Engineer: A tryptophan, with arginines nearby, marks this site on a CBS domain-containing protein from a Hadesarchaea archaeon.

The target is MSELSLRLRSRGLHMGIPVKELMSEKVVTVEVDTPLAKVAETMRRRNVGCVVVCERGKPVGVITEWDIMRKVVEKNLEPGRFRARDVMSSPLISVTRGTDVMEALKLMVKRRIRRLPVVEGGRLLGIVTLVDLFSVVQERREMVAEVEKIVGRK

The starting minibinder is MKKEDKDLHFVLVSALKYQLRILEFAIAVASEEKKEEYQKMYDILEKIQKESKSAKEIAENFKKNFENDNIDDTLDKFDDIFESIFKDQ

The two are predicted to dock like this:
């Protein structure tokens, strides 16, 4: 272990950032029986690309813009026939507020999703998005490149 | 245009704008050869986002410009680009 690596760790440059530091606590929700027209209206009015679908106060799924495009619009289906439960991605994939940002990012990549609800004890606490995590990824790449310059120069 | 159609159009425009931001990251970190490929995708999506006047038109132009029968294939390609951003992490 190089002296530089020890110094970065001692200065708290360890990349263990919990998702609670990046999450939005203003999560937009709809109920499972909410008509799709109301879901779309809610997404527009609240300016969000994702809503969490709840059943009896518990988060059970998510609806993204891509869900609507893939499942309804692209198939030329009548939106009035759909409720949130018919369009949502389920079961819910979520993380806890203490989940490390890099672990959340790996989950997004593995599951091919770009938004993650933050849930603890069945309670919806927030949501993180891929865009929220981009700054962390970029900083990590820059830090690795800088360390390599220092330790690999002759 | 009905309010429902306007709401759906707005939602799909937002999806395209979100993908454009992902492509900006991909272009910034990609090799010179991949930058050209990603820039072409960016230009296509930006044109669709700016010129499409309905959700149906967005979906139609998306399929037309990416030459596929299934929008899921194009979304998988976008997810592959997303994954490649982090492959060297």
């Amino acid at each position: 272990m190089s002296e530089l690596s020890l110094r970065l760790r001692s200065r708290g440059l360890h990349m263990g950032i919990p998702v609670k530091e990046l999450m939005s606590e203003k999560v937009v929700t709809v109920e499972v029986d909410t008509p799709l027209a109301k879901v779309a209206e809610t997404m527009r009015r609240r300016n969000v690309g994702c809503v969490v679908v709840c059943e009896r106060g518990k988060p059970v799924g998510v609806i993204t813009e891509w869900d609507i495009m893939r499942k309804v619009v692209e198939k030329n289906l009548e939106p009035g026939r759909f409720r949130a439960r018919d369009v949502m991605s389920s079961p819910l994939i979520s993380v806890t507020r203490g989940t490390d940002v890099m672990e959340a990012l790996k989950l997004m990549v593995k599951r091919r999703i770009r938004r993650l609800p933050v849930v603890e004890g069945g309670r919806l606490l927030g949501i993180v998005t891929l865009v929220d995590l981009f700054s962390v990824v970029q900083e990590r790449r820059e830090m690795v490149a800088e360390v390599e310059k220092i330790v690999g120069r002759k | 245009m009905k309010k429902e159609d306007k709401d759906l159009h707005f939602v799909l425009v937002s999806a395209l704008k979100y993908q454009l931001r992902i492509l900006e990251f991909a272009i910034a970190v990609a090799s010179e050869e991949k930058k050209e490929e990603y820039q072409k995708m960016y230009d296509i999506l930006e044109k669709i986002q700016k010129e499409s006047k309905s959700a149906k038109e967005i979906a139609e132009n998306f399929k037309k410009n990416f030459e596929n029968d299934n929008i899921d294939d194009t979304l998988d390609k976008f997810d592959d680009i997303f994954e490649s951003i982090f492959k060297d992490q």

Analyst: Every structure and binding verdict here is computed, not measured.

Engineer: Binder A15 rests against target E65 and W66, while binder F78 grazes target R114. Is A15→V/F78→W a predicted downgrade?

Analyst: Yes, a large one. V15 adds target M69 and W78 meets W66, but the binder's L12 and A55 lose V73. Crowding is plausible, though neither edit can be blamed alone.

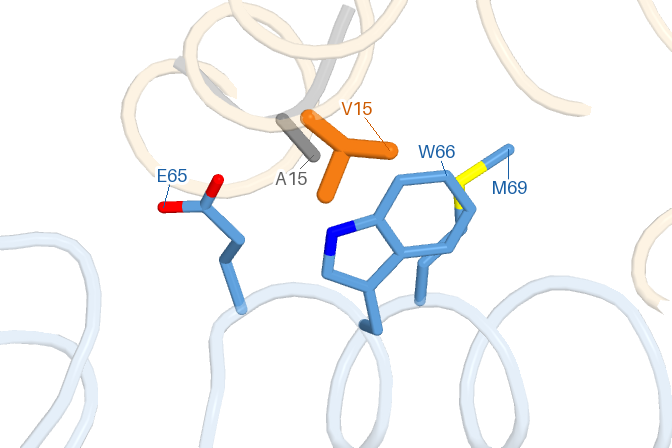
A15→V beside target E65, W66 and M69, with the old side chain gray, the new orange and target residues blue. The close-ups each come from a single predicted structure, whose polar contacts are dashed; some don't hold up in repeat predictions, and the text doesn't count them.

Engineer: Does A15→E, at that same spot, bind more tightly or loosely in the model?

Analyst: More loosely. E15 forms a salt bridge with target R114 but sits near negative E65. The position probably prefers something small and uncharged.

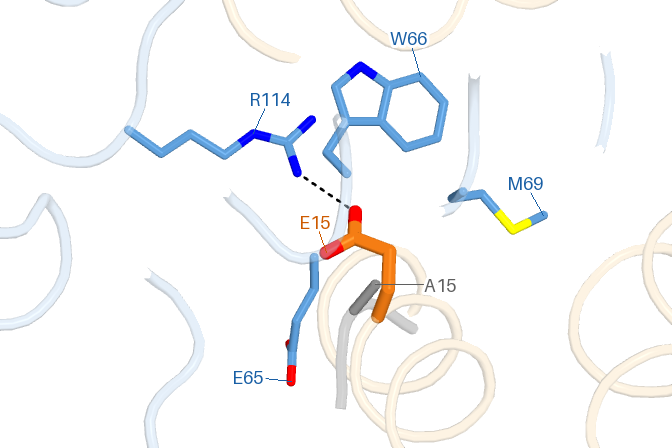
A15→E with target E65, W66, M69 and R114.

Engineer: Binder Q89 lies against target R141. Say whether Q89→L raises predicted binding.

Analyst: It does, and this candidate becomes the baseline. Leucine keeps R141 and adds target M102, V137 and R140, likely burying more nonpolar surface.

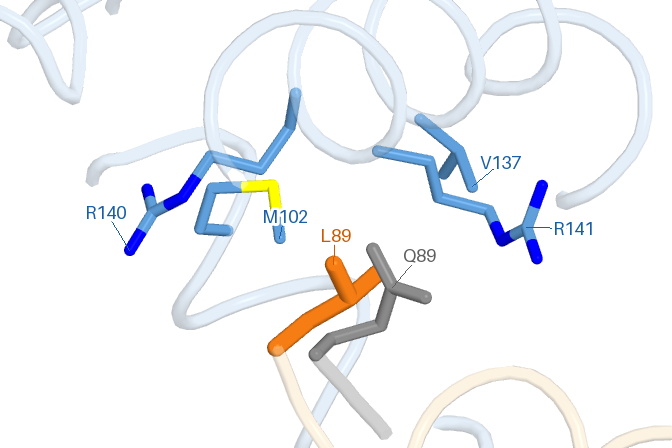
Q89→L with target M102, V137, R140 and R141.

Engineer: Binder Q19 hydrogen-bonds to target R114, and binder F86 covers target L105, V109 and V137. Should we expect a downgrade from Q19→R/F86→L?

Analyst: Yes, a severe one. R19 brings positive charge near R114, and L86 only brushes target M102. Repulsion and lost packing could both contribute.

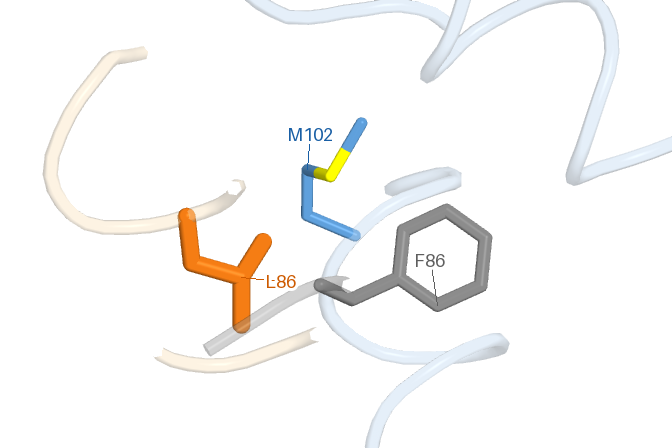
F86→L near target M102, with the old binder overlaid on the new pose.

Engineer: Binder D7 touches target A40 and E41 and pairs with R44. Is D7→Q predicted to be tighter or looser?

Analyst: Looser. Glutamine keeps A40 and E41 but loses R44, and binder K3 loses its salt bridge to E41. The negative charge seems to anchor this end.

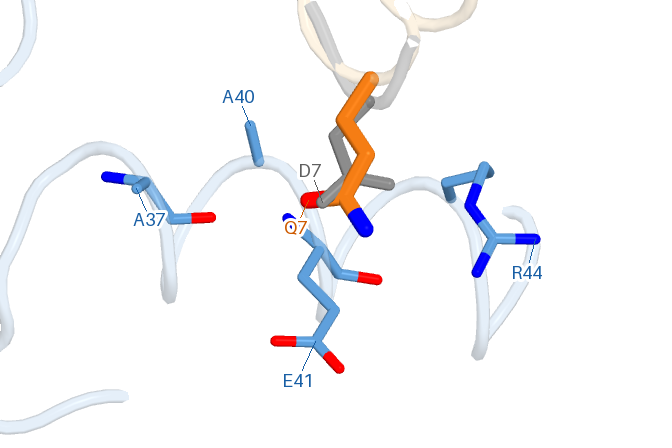
D7→Q with target A37, A40, E41 and R44.

Engineer: Binder V11 contacts target A40, M43 and E65, and binder A15 contacts E65 and W66. Does V11→L/A15→E raise computed binding?

Analyst: It lowers it sharply. L11 adds target R44, but E15 again neighbors E65, and binder Q19 loses its bond to R114. A15→E already hurts alone, and leucine offers no rescue.

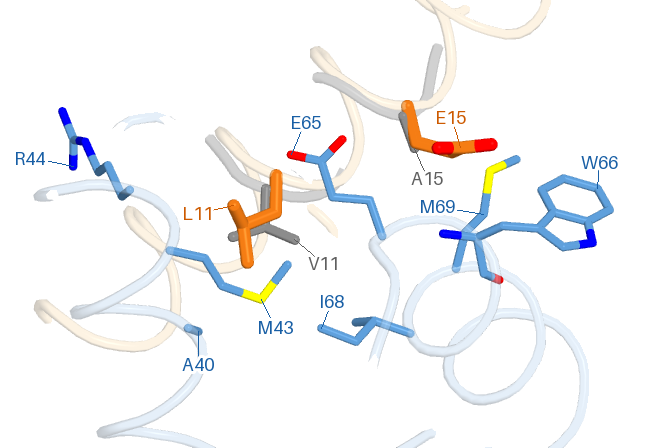
V11→L/A15→E with target A40, M43, R44, E65, W66, I68 and M69.

Engineer: Binder L75 touches target W66, and binder F86 still covers target L105, V109 and V137. Is L75→F/F86→Y a predicted step down?

Analyst: No, an upgrade, and both edits enter the baseline. F75 spans target W66, M69, R70 and V73, while Y86 trades V137 for K106. Broader aromatic packing may explain it, but the credit cannot be divided.

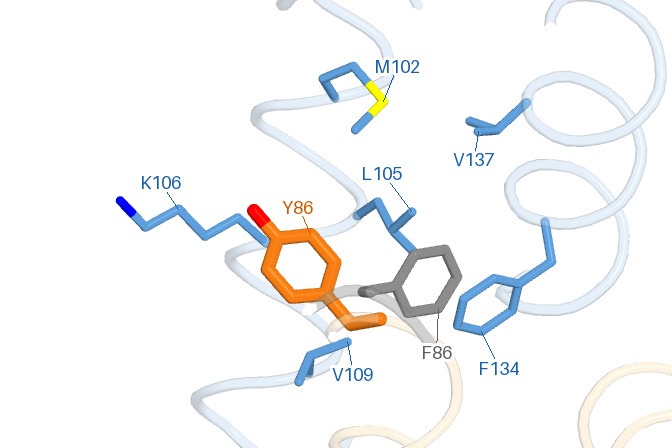
F86→Y with target M102, L105, K106, V109, F134 and V137.

Engineer: Binder Y18 lies along target R114, R115 and V131, hydrogen-bonding to the L130 and V131 backbone. Binder Q19 touches target W66 and bonds to R114. Does Y18→F/Q19→M tighten or loosen modelled binding?

Analyst: It loosens it. Both new side chains touch W66, but those hydrogen bonds disappear. Nonpolar contact apparently cannot replace them.

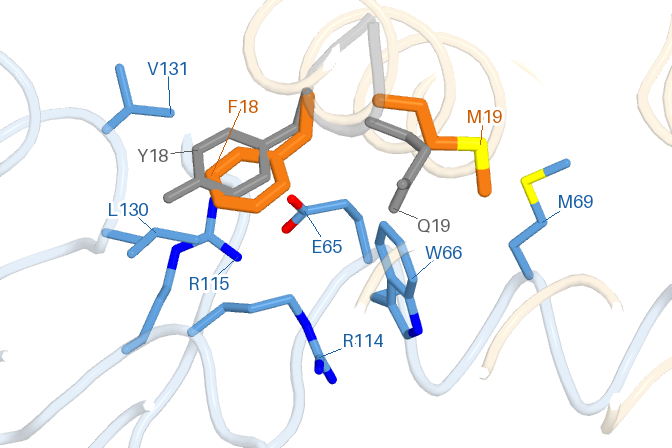
Y18→F/Q19→M with target E65, W66, M69, R114, R115, L130 and V131.

Engineer: Binder Y86 sits on target L105, K106 and V109. Say whether Y86→R improves predicted binding.

Analyst: It doesn't; it weakens it. Arginine gives up that packing, lies near positive K106, and the binder shifts. This patch seems to prefer a ring.

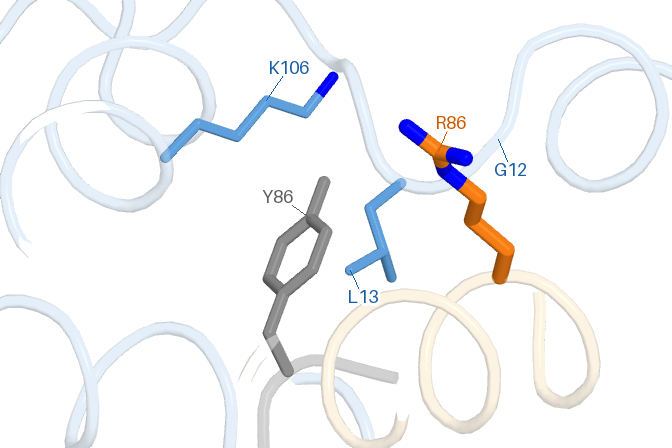
Y86→R with target G12, L13 and K106, the old binder overlaid on the new pose.

Engineer: Binder L8 touches target V72. Is L8→I a downgrade in the model?

Analyst: Yes. Isoleucine meets target P79 instead, and the binder's V11 and L12 lose I68. Branching nearer the backbone may disturb the helix's fit.

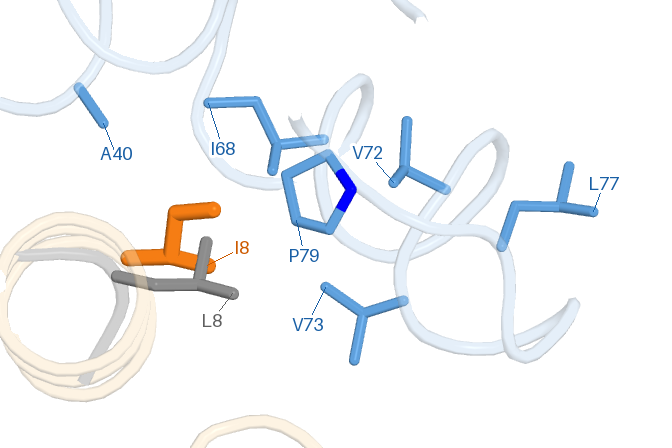
L8→I with target A40, I68, V72, V73, L77 and P79.

Engineer: Binder Q19 contacts target W66 and R114, and binder L89 now lies against target F134, V137 and R141. Should Q19→E/L89→E bind more tightly or loosely?

Analyst: Much more loosely, by prediction. E19 pairs with target R114 and E89 with R140, but the leucine's packing vanishes and the binder moves. The salt bridges apparently fail to compensate.

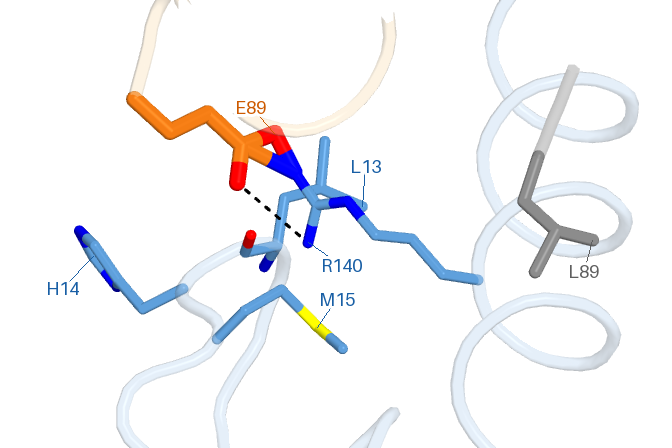
L89→E with target L13, H14, M15 and R140, the old binder overlaid on the new pose.

Engineer: Binder S14 hydrogen-bonds to target E65, and binder F25 touches target F134 and S135. Does S14→H/F25→V raise predicted binding?

Analyst: No, it lowers it. Histidine keeps the E65 bond, valine retains only F134, and the binder is displaced. Added bulk at 14 or lost bulk at 25 could be responsible.

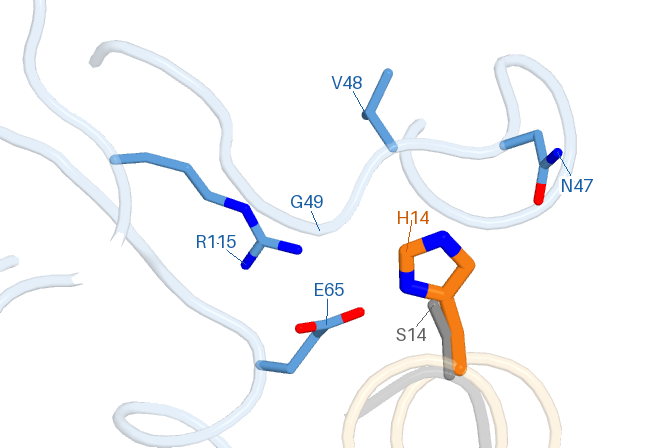
S14→H with target N47, V48, G49, E65 and R115.

Engineer: Binder D72 pairs with target R70 but sits near negative E74. Binder F75 covers target W66, M69, R70 and V73. Is D72→W/F75→V a predicted downgrade?

Analyst: It is. W72 takes over those contacts and bonds to E74, while V75 keeps only W66. The ring seems better placed at 75, though the lost salt bridge may also count.

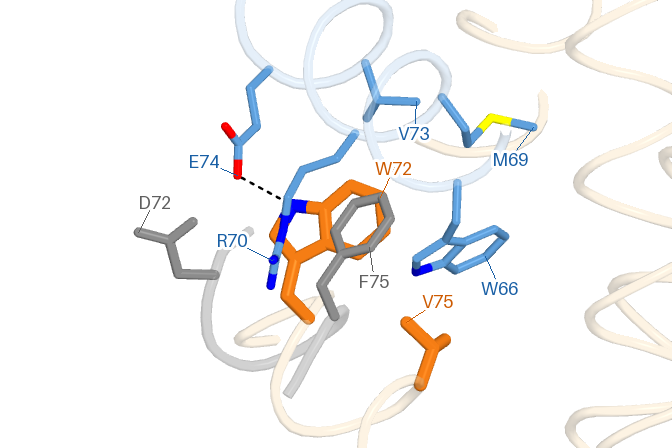
D72→W/F75→V with target W66, M69, R70, V73 and E74, the old binder overlaid on the new pose.

Engineer: Binder D79 bonds to target W66, touches R112, and pairs with R70 and R114. Binder E83 touches target V109. Is D79→S/E83→Y expected to be tighter or looser?

Analyst: Looser. S79 contacts only target V109, while Y83 meets M102 and K106. Removing an acid from among arginines is a likely cost, though it isn't tested alone.

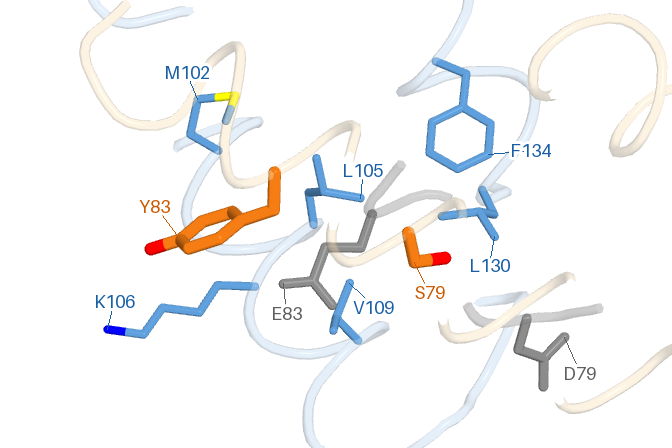
D79→S/E83→Y with target M102, L105, K106, V109, L130 and F134, the old binder overlaid on the new pose.

Engineer: Binder F10 leans on target R44. Say whether F10→Q raises computed binding.

Analyst: It doesn't; binding falls. Glutamine still touches R44, though the binder repositions. A ring may suit arginine better, but the contacts don't settle it.

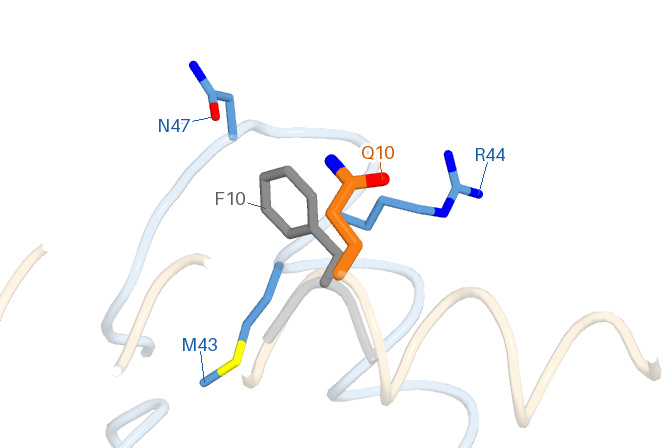
F10→Q with target M43, R44 and N47.

Engineer: Binder D72 lies by target R70 and E74, and binder F82 contacts target V109, R112, R114 and L130. Is D72→K/F82→Q a predicted downgrade?

Analyst: No, an upgrade, and both edits are kept. Q82 hydrogen-bonds to the target backbone at M108 and I113 and touches L130 and F134. K72 gives up the R70 salt bridge and just grazes E74. The new bonds and relieved repulsion could each help.

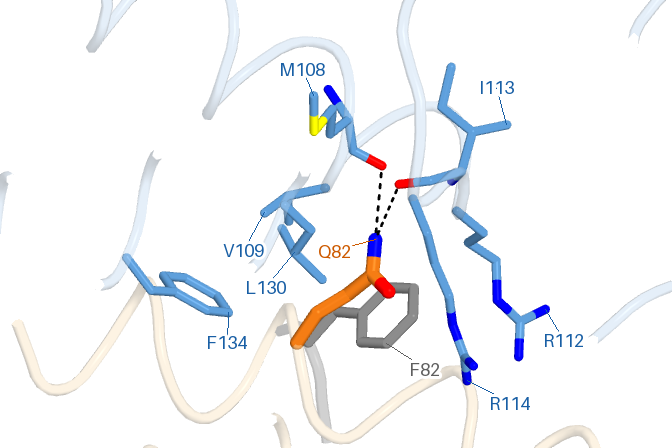
F82→Q with target M108, V109, R112, I113, R114, L130 and F134.

Engineer: Which design is best overall?

Analyst: The one carrying D72→K/L75→F/F82→Q/F86→Y/Q89→L, predicted to bind far better than the start, with a confidently modelled interface.

Its sequence is MKKEDKDLHFVLVSALKYQLRILEFAIAVASEEKKEEYQKMYDILEKIQKESKSAKEIAENFKKNFENDNIKDTFDKFDDIQESIYKDL

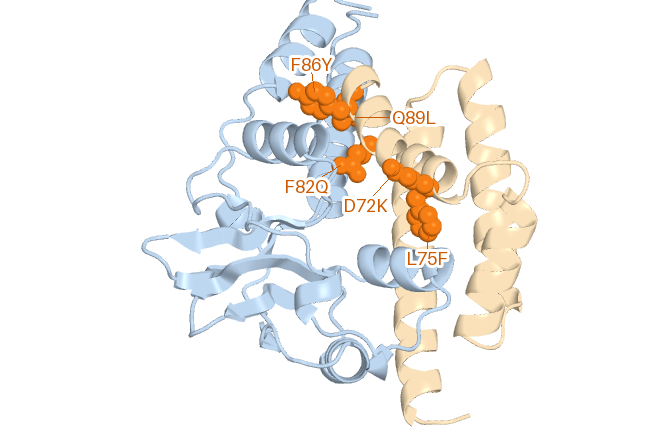
The final complex, with the target pale blue, the binder pale orange and changed side chains as orange spheres.

Engineer: What does this target want from a binder?

Analyst: On the binder's first helix, the predictions favor an acid at 7 and a ring at 10 against target R44, leucine at 8, and alanine at 15 beside target E65 and W66. On the fourth helix they favor an aromatic at 86 over target L105 and V109, followed by leucine at 89 in the tail.

With less certainty, since the evidence comes from paired edits, they favor hydrogen bonding from the binder's Y18, Q19 and Q82, phenylalanine at 75 over target W66 and M69, and an acid at 79 between target R70 and R114. They disfavor larger side chains at 15, positive charge facing target K106 or R114, and trading nonpolar packing for a salt bridge.